# Side-chain replacements in a nanobody designed against a UPF0033 domain-containing protein

The target is a UPF0033 domain-containing protein.

Target sequence: MKYNLNVKHLFCPMSVIRLSEMIKKIKINDTIEILTTDTGVLHDISAWCKVHGHQVILVNQKTNEIIIFVEKTG

Starting nanobody, numbered sequentially rather than by an antibody scheme: DVQLQESGGGSVQAGGSLTLSCTASGLDVEYNNLGWYRQAPGKERELIATITSRGRTYYKDSVQGRFIITRDNTGDNTKSTVTLQMNRLKPEDTAVYYCNTINVLIVTRTWGQGTRVTVSS

A model of the two together, with the target as the first chain:
Amino acid sequence: MKYNLNVKHLFCPMSVIRLSEMIKKIKINDTIEILTTDTGVLHDISAWCKVHGHQVILVNQKTNEIIIFVEKTG
Amino acid sequence: DVQLQESGGGSVQAGGSLTLSCTASGLDVEYNNLGWYRQAPGKERELIATITSRGRTYYKDSVQGRFIITRDNTGDNTKSTVTLQMNRLKPEDTAVYYCNTINVLIVTRTWGQGTRVTVSS
Repeated sequence: MKYNLNVKHLFCPMSVIRLSEMIKKIKINDTIEILTTDTGVLHDISAWCKVHGHQVILVNQKTNEIIIFVEKTG
Repeated sequence: DVQLQESGGGSVQAGGSLTLSCTASGLDVEYNNLGWYRQAPGKERELIATITSRGRTYYKDSVQGRFIITRDNTGDNTKSTVTLQMNRLKPEDTAVYYCNTINVLIVTRTWGQGTRVTVSS
């Protein structure tokens, strides 16, 4: 199942908090497409995913946005 | 230092196949995603496919079902090979194809030199 999380204009704790809340509601192997404009958010999401055993499967950096796909893996 | 070496580009008629290969060294294999981007004349570089260290793949919709990305992490924790099998090629697939890696933890990206693929009708 693929879910969407728009965290544009959020700073570091809120973006990760939103991701952590969604991770609790989805199943293993479900994916979340995360939309942000900030590379600091990308770093925080990647670090959080590493600590919690989830995978960052895609980072697509465009001119005005960053798209991050995360898969729940445990 | 991450090093990428690409091979396998060339010319082919529509409907044909090509296989691109990229050897990568200097990685942290656990955190480096590998992938392929392409850039057609007058266009921005676009993501085609990625693959994680554990084999999870992503494909751009327009190549889904035609392109196959694979990865071999043989050797030590610093080296990997990524391959893109391109089938049922179309003239719109004509582009320079770039091997790419990103360390997703430290957000550091490295590009290959590019290999040209030409698909004639």

All structures and outcomes here are computed predictions, and none comes from a laboratory measurement.

## Candidate 1: Y31W

Y31W, in CDR1, ranks about level with the starting design, which remains the baseline. The binder's Tyr31 lies against target Lys50 and forms a hydrogen bond with it. Tryptophan keeps the packing without the bond, suggesting that an aromatic face matters more here than the hydroxyl.

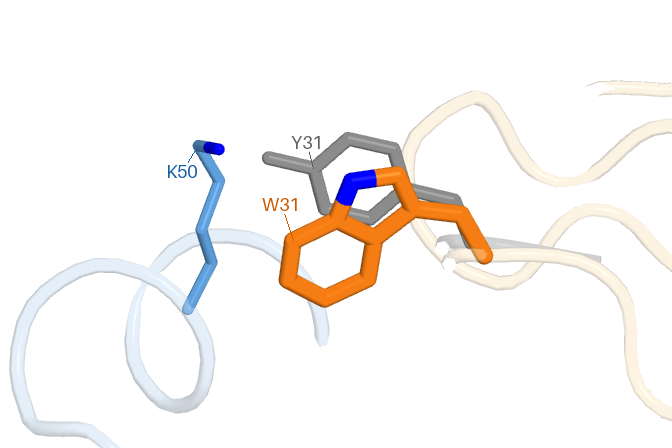
Y31W beside target Lys50, with the old side chain in gray, the new one in orange and the target in blue. Each close-up shows one of several predicted models, with close polar atoms joined by dashes; the text counts only contacts that most of the models share.

## Candidate 2: L105F

The CDR3 replacement L105F leaves predicted affinity essentially unchanged and is not kept. Leucine and phenylalanine both rest on Ala47 in a target helix. The small alanine side chain may offer little extra surface for a ring to cover.

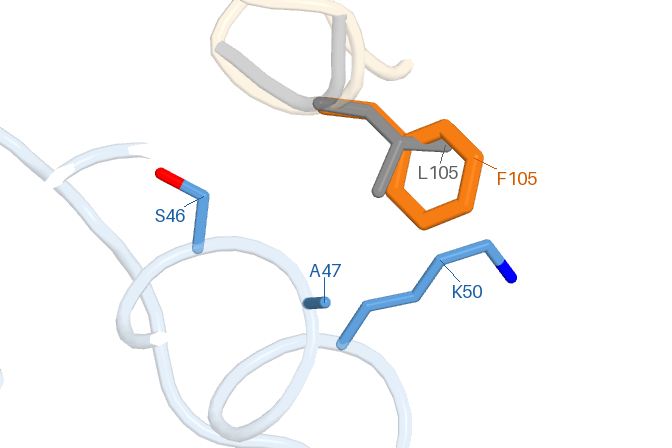
L105F with target Ser46, Ala47 and Lys50.

## Candidate 3: V107L

With V107L in CDR3, the design scores about the same, so the baseline stands. Leucine meets target Leu42 and His43 just as valine does, while the binder's Leu105 loses contact with target Ala47. The added carbon finds no new partner.

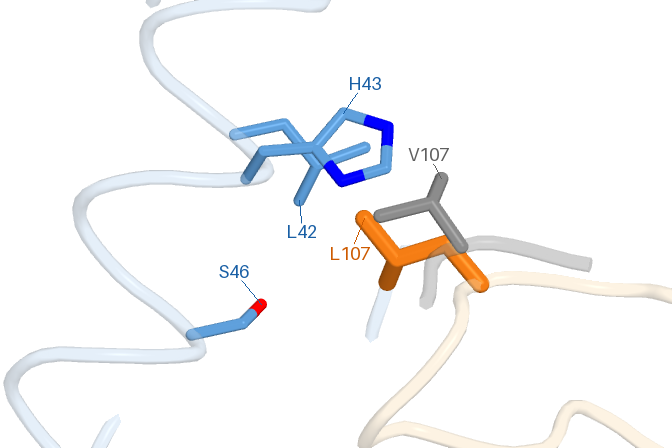
V107L with target Leu42, His43 and Ser46.

## Candidate 4: T52W

T52W, in CDR2, is predicted to diminish binding sharply and is discarded. The binder's Thr52 sits against Gln55 and Ile57 on a target strand and hydrogen-bonds to that glutamine. The tryptophan variant cannot be placed reliably on the target, so its contacts are unknown. A bulky indole plausibly does not fit where threonine does.

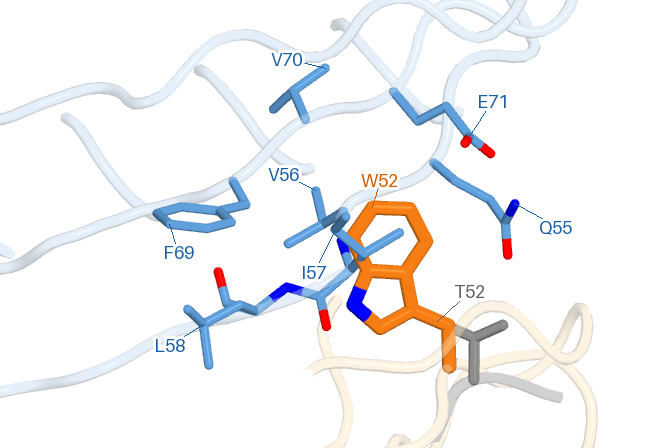
T52W laid onto the earlier design's pose, with target Gln55, Val56, Ile57, Leu58, Phe69, Val70 and Glu71.

## Candidate 5: T52L

T52L scores far below the baseline and is dropped. No dependable binding arrangement emerges. Leucine is much smaller than tryptophan, but it is still larger than threonine and has no hydroxyl to offer target Gln55. Either its size or the missing bond could be responsible.

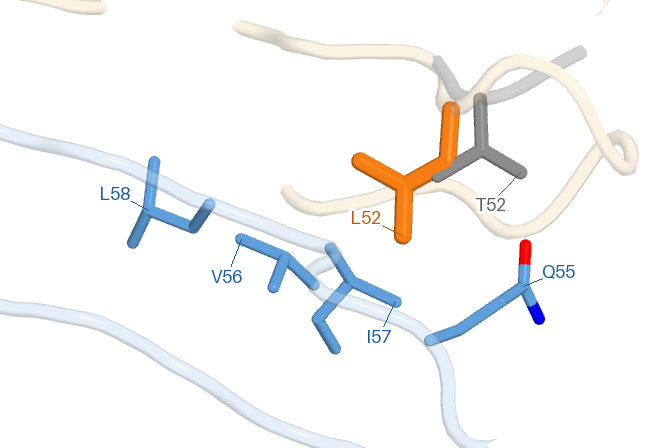
T52L laid onto the earlier design's pose, with target Gln55, Val56, Ile57 and Leu58.

## Candidate 6: Y58W and V104S

Combining Y58W in CDR2 with V104S in CDR3 makes the modelled interaction much weaker, and neither is retained. In the baseline, the binder's Tyr58 contacts target Leu58 and Phe69. Its Val104 touches target Val56 and makes a backbone hydrogen bond to target Ser46.

The variant's position on the target is uncertain. Serine could still make a backbone bond but gives up nonpolar surface, and tryptophan may crowd its neighbors. The loss cannot be assigned to either replacement alone.

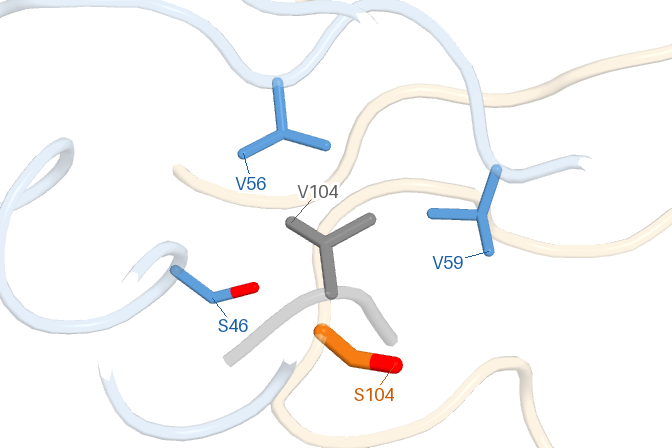
V104S with target Ser46, Val56 and Val59.

## Candidate 7: N33F

The CDR1 replacement N33F ranks far lower, leaving the baseline in place. The binder's Asn33 forms a hydrogen bond with the backbone of target Val56, whereas the variant yields no trustworthy complex. Phenylalanine's side chain cannot make that bond and adds bulk, so this stretch of target strand probably needs a compact polar partner.

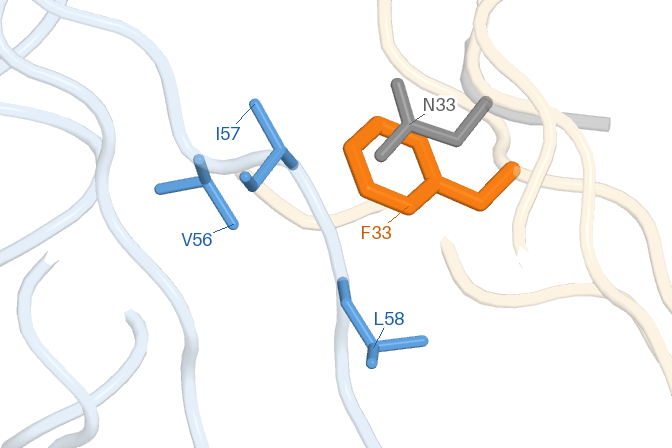
N33F with target Val56, Ile57 and Leu58.

## Candidate 8: V104I

V104I, in CDR3, is predicted to boost binding and becomes the baseline. Isoleucine preserves both the backbone hydrogen bond to target Ser46 and the contact with target Val56. Further along the loop, the backbone of binder Leu105 gains a hydrogen bond to target His43, and binder Val107 now reaches target Thr39. Isoleucine keeps valine's branched shape while adding one carbon, which may seat the loop better against the helix.

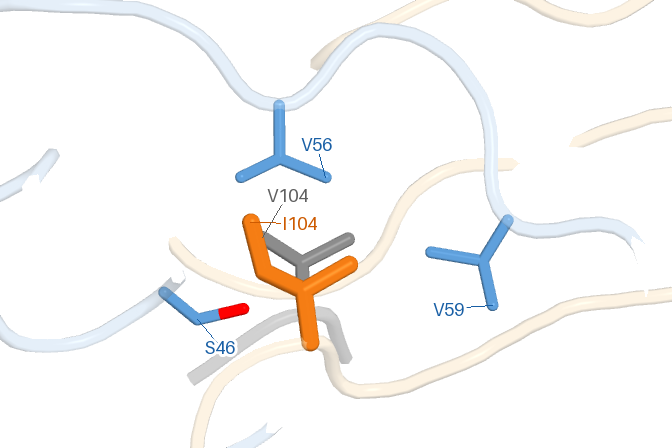
V104I with target Ser46, Val56 and Val59.

## Candidate 9: Y31K

With Y31K in CDR1, predicted affinity is much lower, and the replacement is rejected. The baseline's Tyr31 leans on target Lys50, but the lysine variant has no reliable placement. It removes the aromatic ring that tyrosine and tryptophan share and would bring two positive charges together. Both effects may contribute.

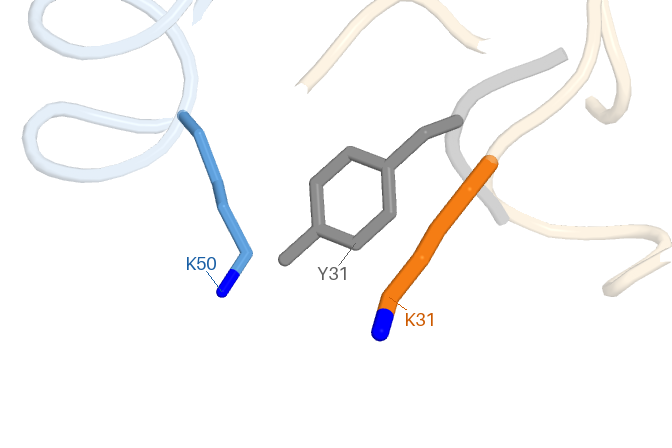
Y31K with target Lys50.

## Candidate 10: I106T

I106T, in CDR3, makes no appreciable difference to the ranking, and the baseline keeps isoleucine. Neither side chain holds a consistent contact with the target, which fits the lack of response to a smaller, more polar residue in this design.

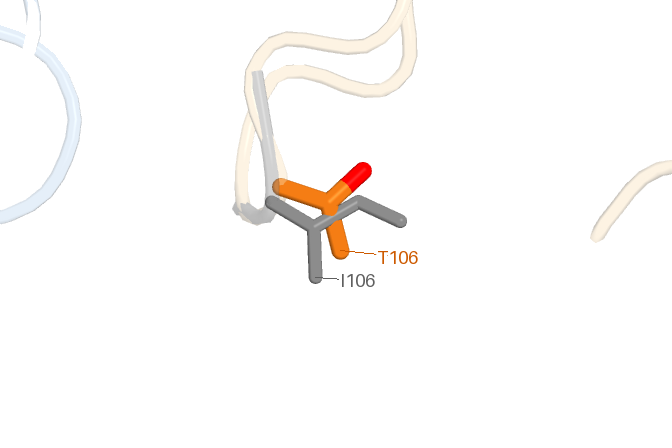
I106T, with no target residue close enough to be drawn.

## Candidate 11: Y31W and V107A

When Y31W in CDR1 is paired with V107A in CDR3, the modelled interaction gets much stronger, and both join V104I in the baseline. Where the binder's Tyr31 touches only target Lys50, Trp31 spreads across Ser46, Ala47 and Lys50 of the target helix. The binder's Val107 packs against target Thr39, Leu42 and His43, whereas Ala107 only grazes target Thr39, Leu42 and Gln61.

Other contacts shift too. Binder Ile104 gains packing against target Ser46, and binder Tyr58 loses target Phe69. Binder Leu105 gives up its backbone bond to target His43 and its contact with target Ala47.

A smaller residue at position 107 may let the nanobody settle so that the broad indole covers more of the helix. Y31W alone is neutral in the starting design, but neither replacement is tested singly alongside Ile104, so the gain belongs to the pair.

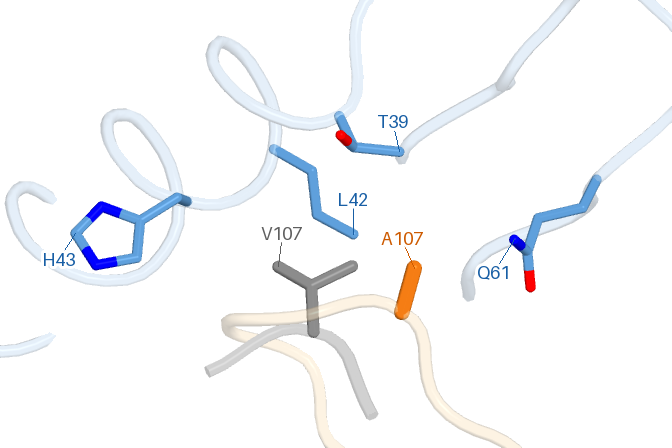
V107A with target Thr39, Leu42, His43 and Gln61.

## Candidate 12: T52Q and R54T

The CDR2 pair T52Q and R54T scores far below the baseline and is not carried forward. Beforehand, the binder's Thr52 hydrogen-bonds to target Gln55 and touches target Ile57. Its Arg54 lies along target Gln55 and bonds to the backbone of target Gly53.

The variant's predicted complex is too uncertain to interpret. Glutamine may be too long for position 52, in line with the other large residues tried there, but shortening position 54 could also explain the drop.

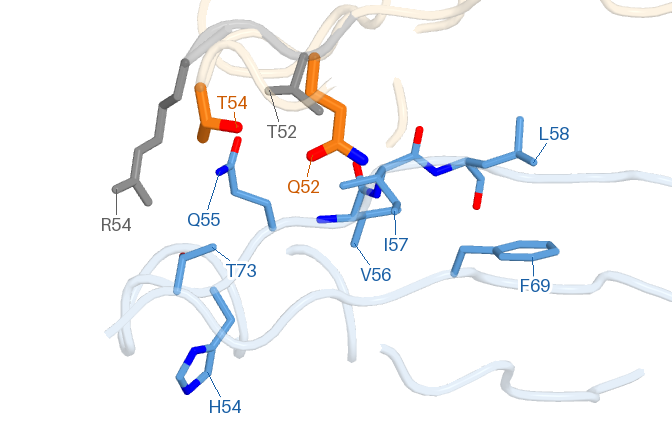
T52Q and R54T laid onto the earlier design's pose, with target His54, Gln55, Val56, Ile57, Leu58, Phe69 and Thr73.

## Candidate 13: E30D

After E30D in CDR1, predicted affinity holds roughly steady, and the baseline is unchanged. The binder's Glu30 forms a salt bridge with target Lys50, which the shorter aspartate hardly reaches. Either the bridge contributes little, or a nearby negative charge is enough.

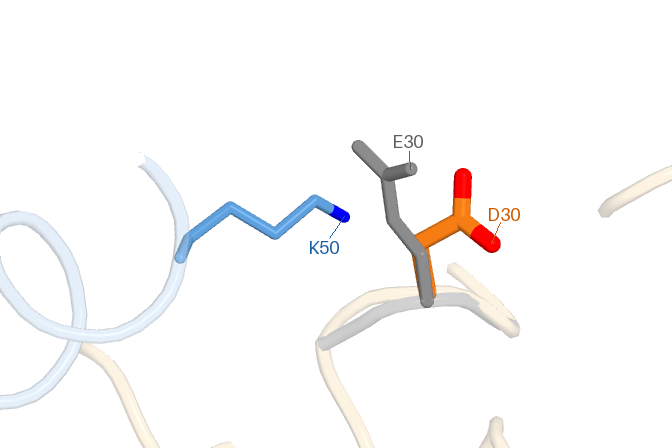
E30D with target Lys50.

## Candidate 14: I106T

I106T, now made in the design carrying Trp31 and Ala107, ranks higher and becomes the baseline. As before, neither isoleucine nor threonine maintains contact with the target, so the contacts do not explain the gain. The contrast with candidate 10 suggests that the effect depends on the surrounding sequence, perhaps through the shape of CDR3.

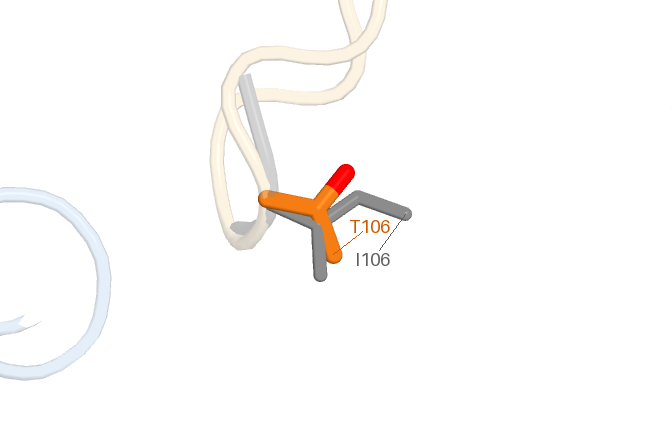
I106T, with no target residue near enough to show.

## Candidate 15: T52S

With T52S in CDR2, the modelled interaction gets weaker, so threonine stays. Serine retains the hydrogen bond to target Gln55 but loses the contact with target Ile57. The binder's Arg56 also leaves that isoleucine, gaining a hydrogen bond to target Asn29 and contacts with target Gln55 and Thr73.

Serine differs from threonine only by a missing methyl group. That methyl therefore appears to matter, probably by covering target Ile57, and the new arginine contacts do not make up for it.

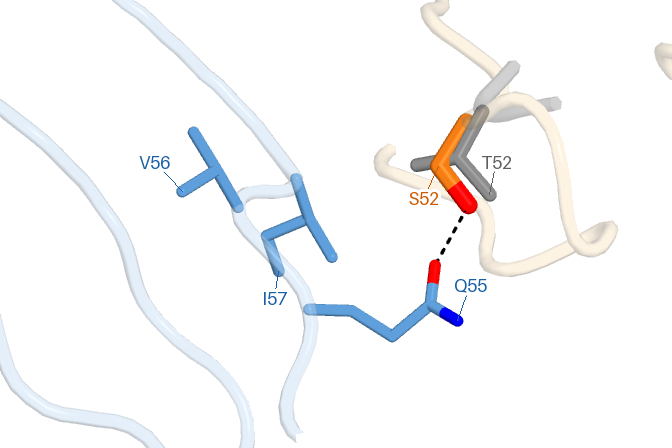
T52S with target Gln55, Val56 and Ile57.

## Candidate 16: L105N

The CDR3 replacement L105N is predicted to diminish binding greatly and is set aside. The binder's Leu105 rests against target His43. Asparagine keeps that contact and adds a hydrogen bond to the histidine, while binder Ala107 packs more closely on target Thr39.

These contacts do not account for the loss. Since phenylalanine is tolerated here in the starting design, the position may prefer a hydrophobic side chain. Removing water from an amide can cost more than one new bond repays.

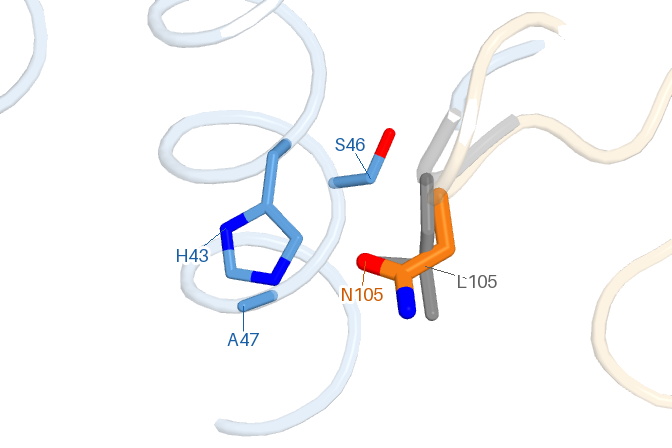
L105N with target His43, Ser46 and Ala47.

## The final design

Candidate 14 is the best design overall. It carries Y31W, V104I, I106T and V107A, scores far above the starting nanobody and has a confidently predicted interface.

Final sequence: DVQLQESGGGSVQAGGSLTLSCTASGLDVEWNNLGWYRQAPGKERELIATITSRGRTYYKDSVQGRFIITRDNTGDNTKSTVTLQMNRLKPEDTAVYYCNTINILTATRTWGQGTRVTVSS

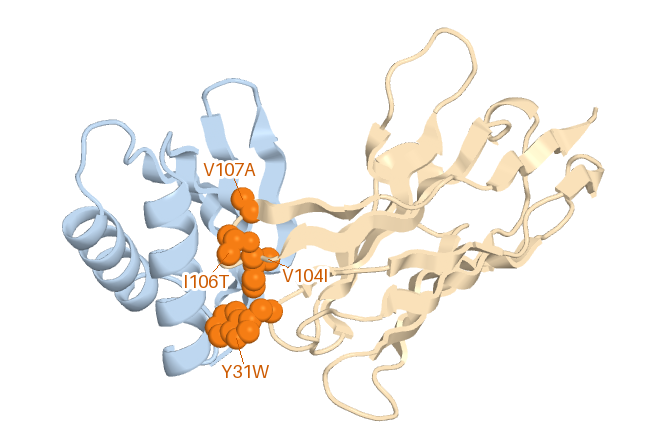
The whole final complex, with the target in pale blue, the binder in pale orange and the side chains that differ from the start as orange spheres.

## What this target wants from a binder

Along the target strand from Gln55 to Val59, the predictions favor compact polar side chains at binder positions 33 and 52. Asn33 bonds to the target backbone, while Thr52 supplies a hydroxyl for target Gln55 and a methyl for target Ile57. Around them, binder Arg54 bonds to the backbone of target Gly53 and His54, Arg56 pairs with target Glu71, and Arg109 bonds to target Val59 and Gln61. The binder's framework Leu47 and its Tyr58 cover target Leu58, and its Ile102 covers target Val59. None of these surrounding residues is tested alone.

Against the target helix, the predictions favor an aromatic residue at binder position 31, with tryptophan ranking best when paired with alanine at 107. They also favor isoleucine at 104 and a hydrophobic residue at 105. Either acidic residue serves at position 30, and threonine at 106 helps in the final sequence context without a steady target contact.

The replacements they disfavor are larger residues or serine at binder position 52, phenylalanine at 33, lysine at 31 and asparagine at 105. Across these candidates, predicted binding seems to depend more on side-chain size and nonpolar fit than on adding hydrogen bonds.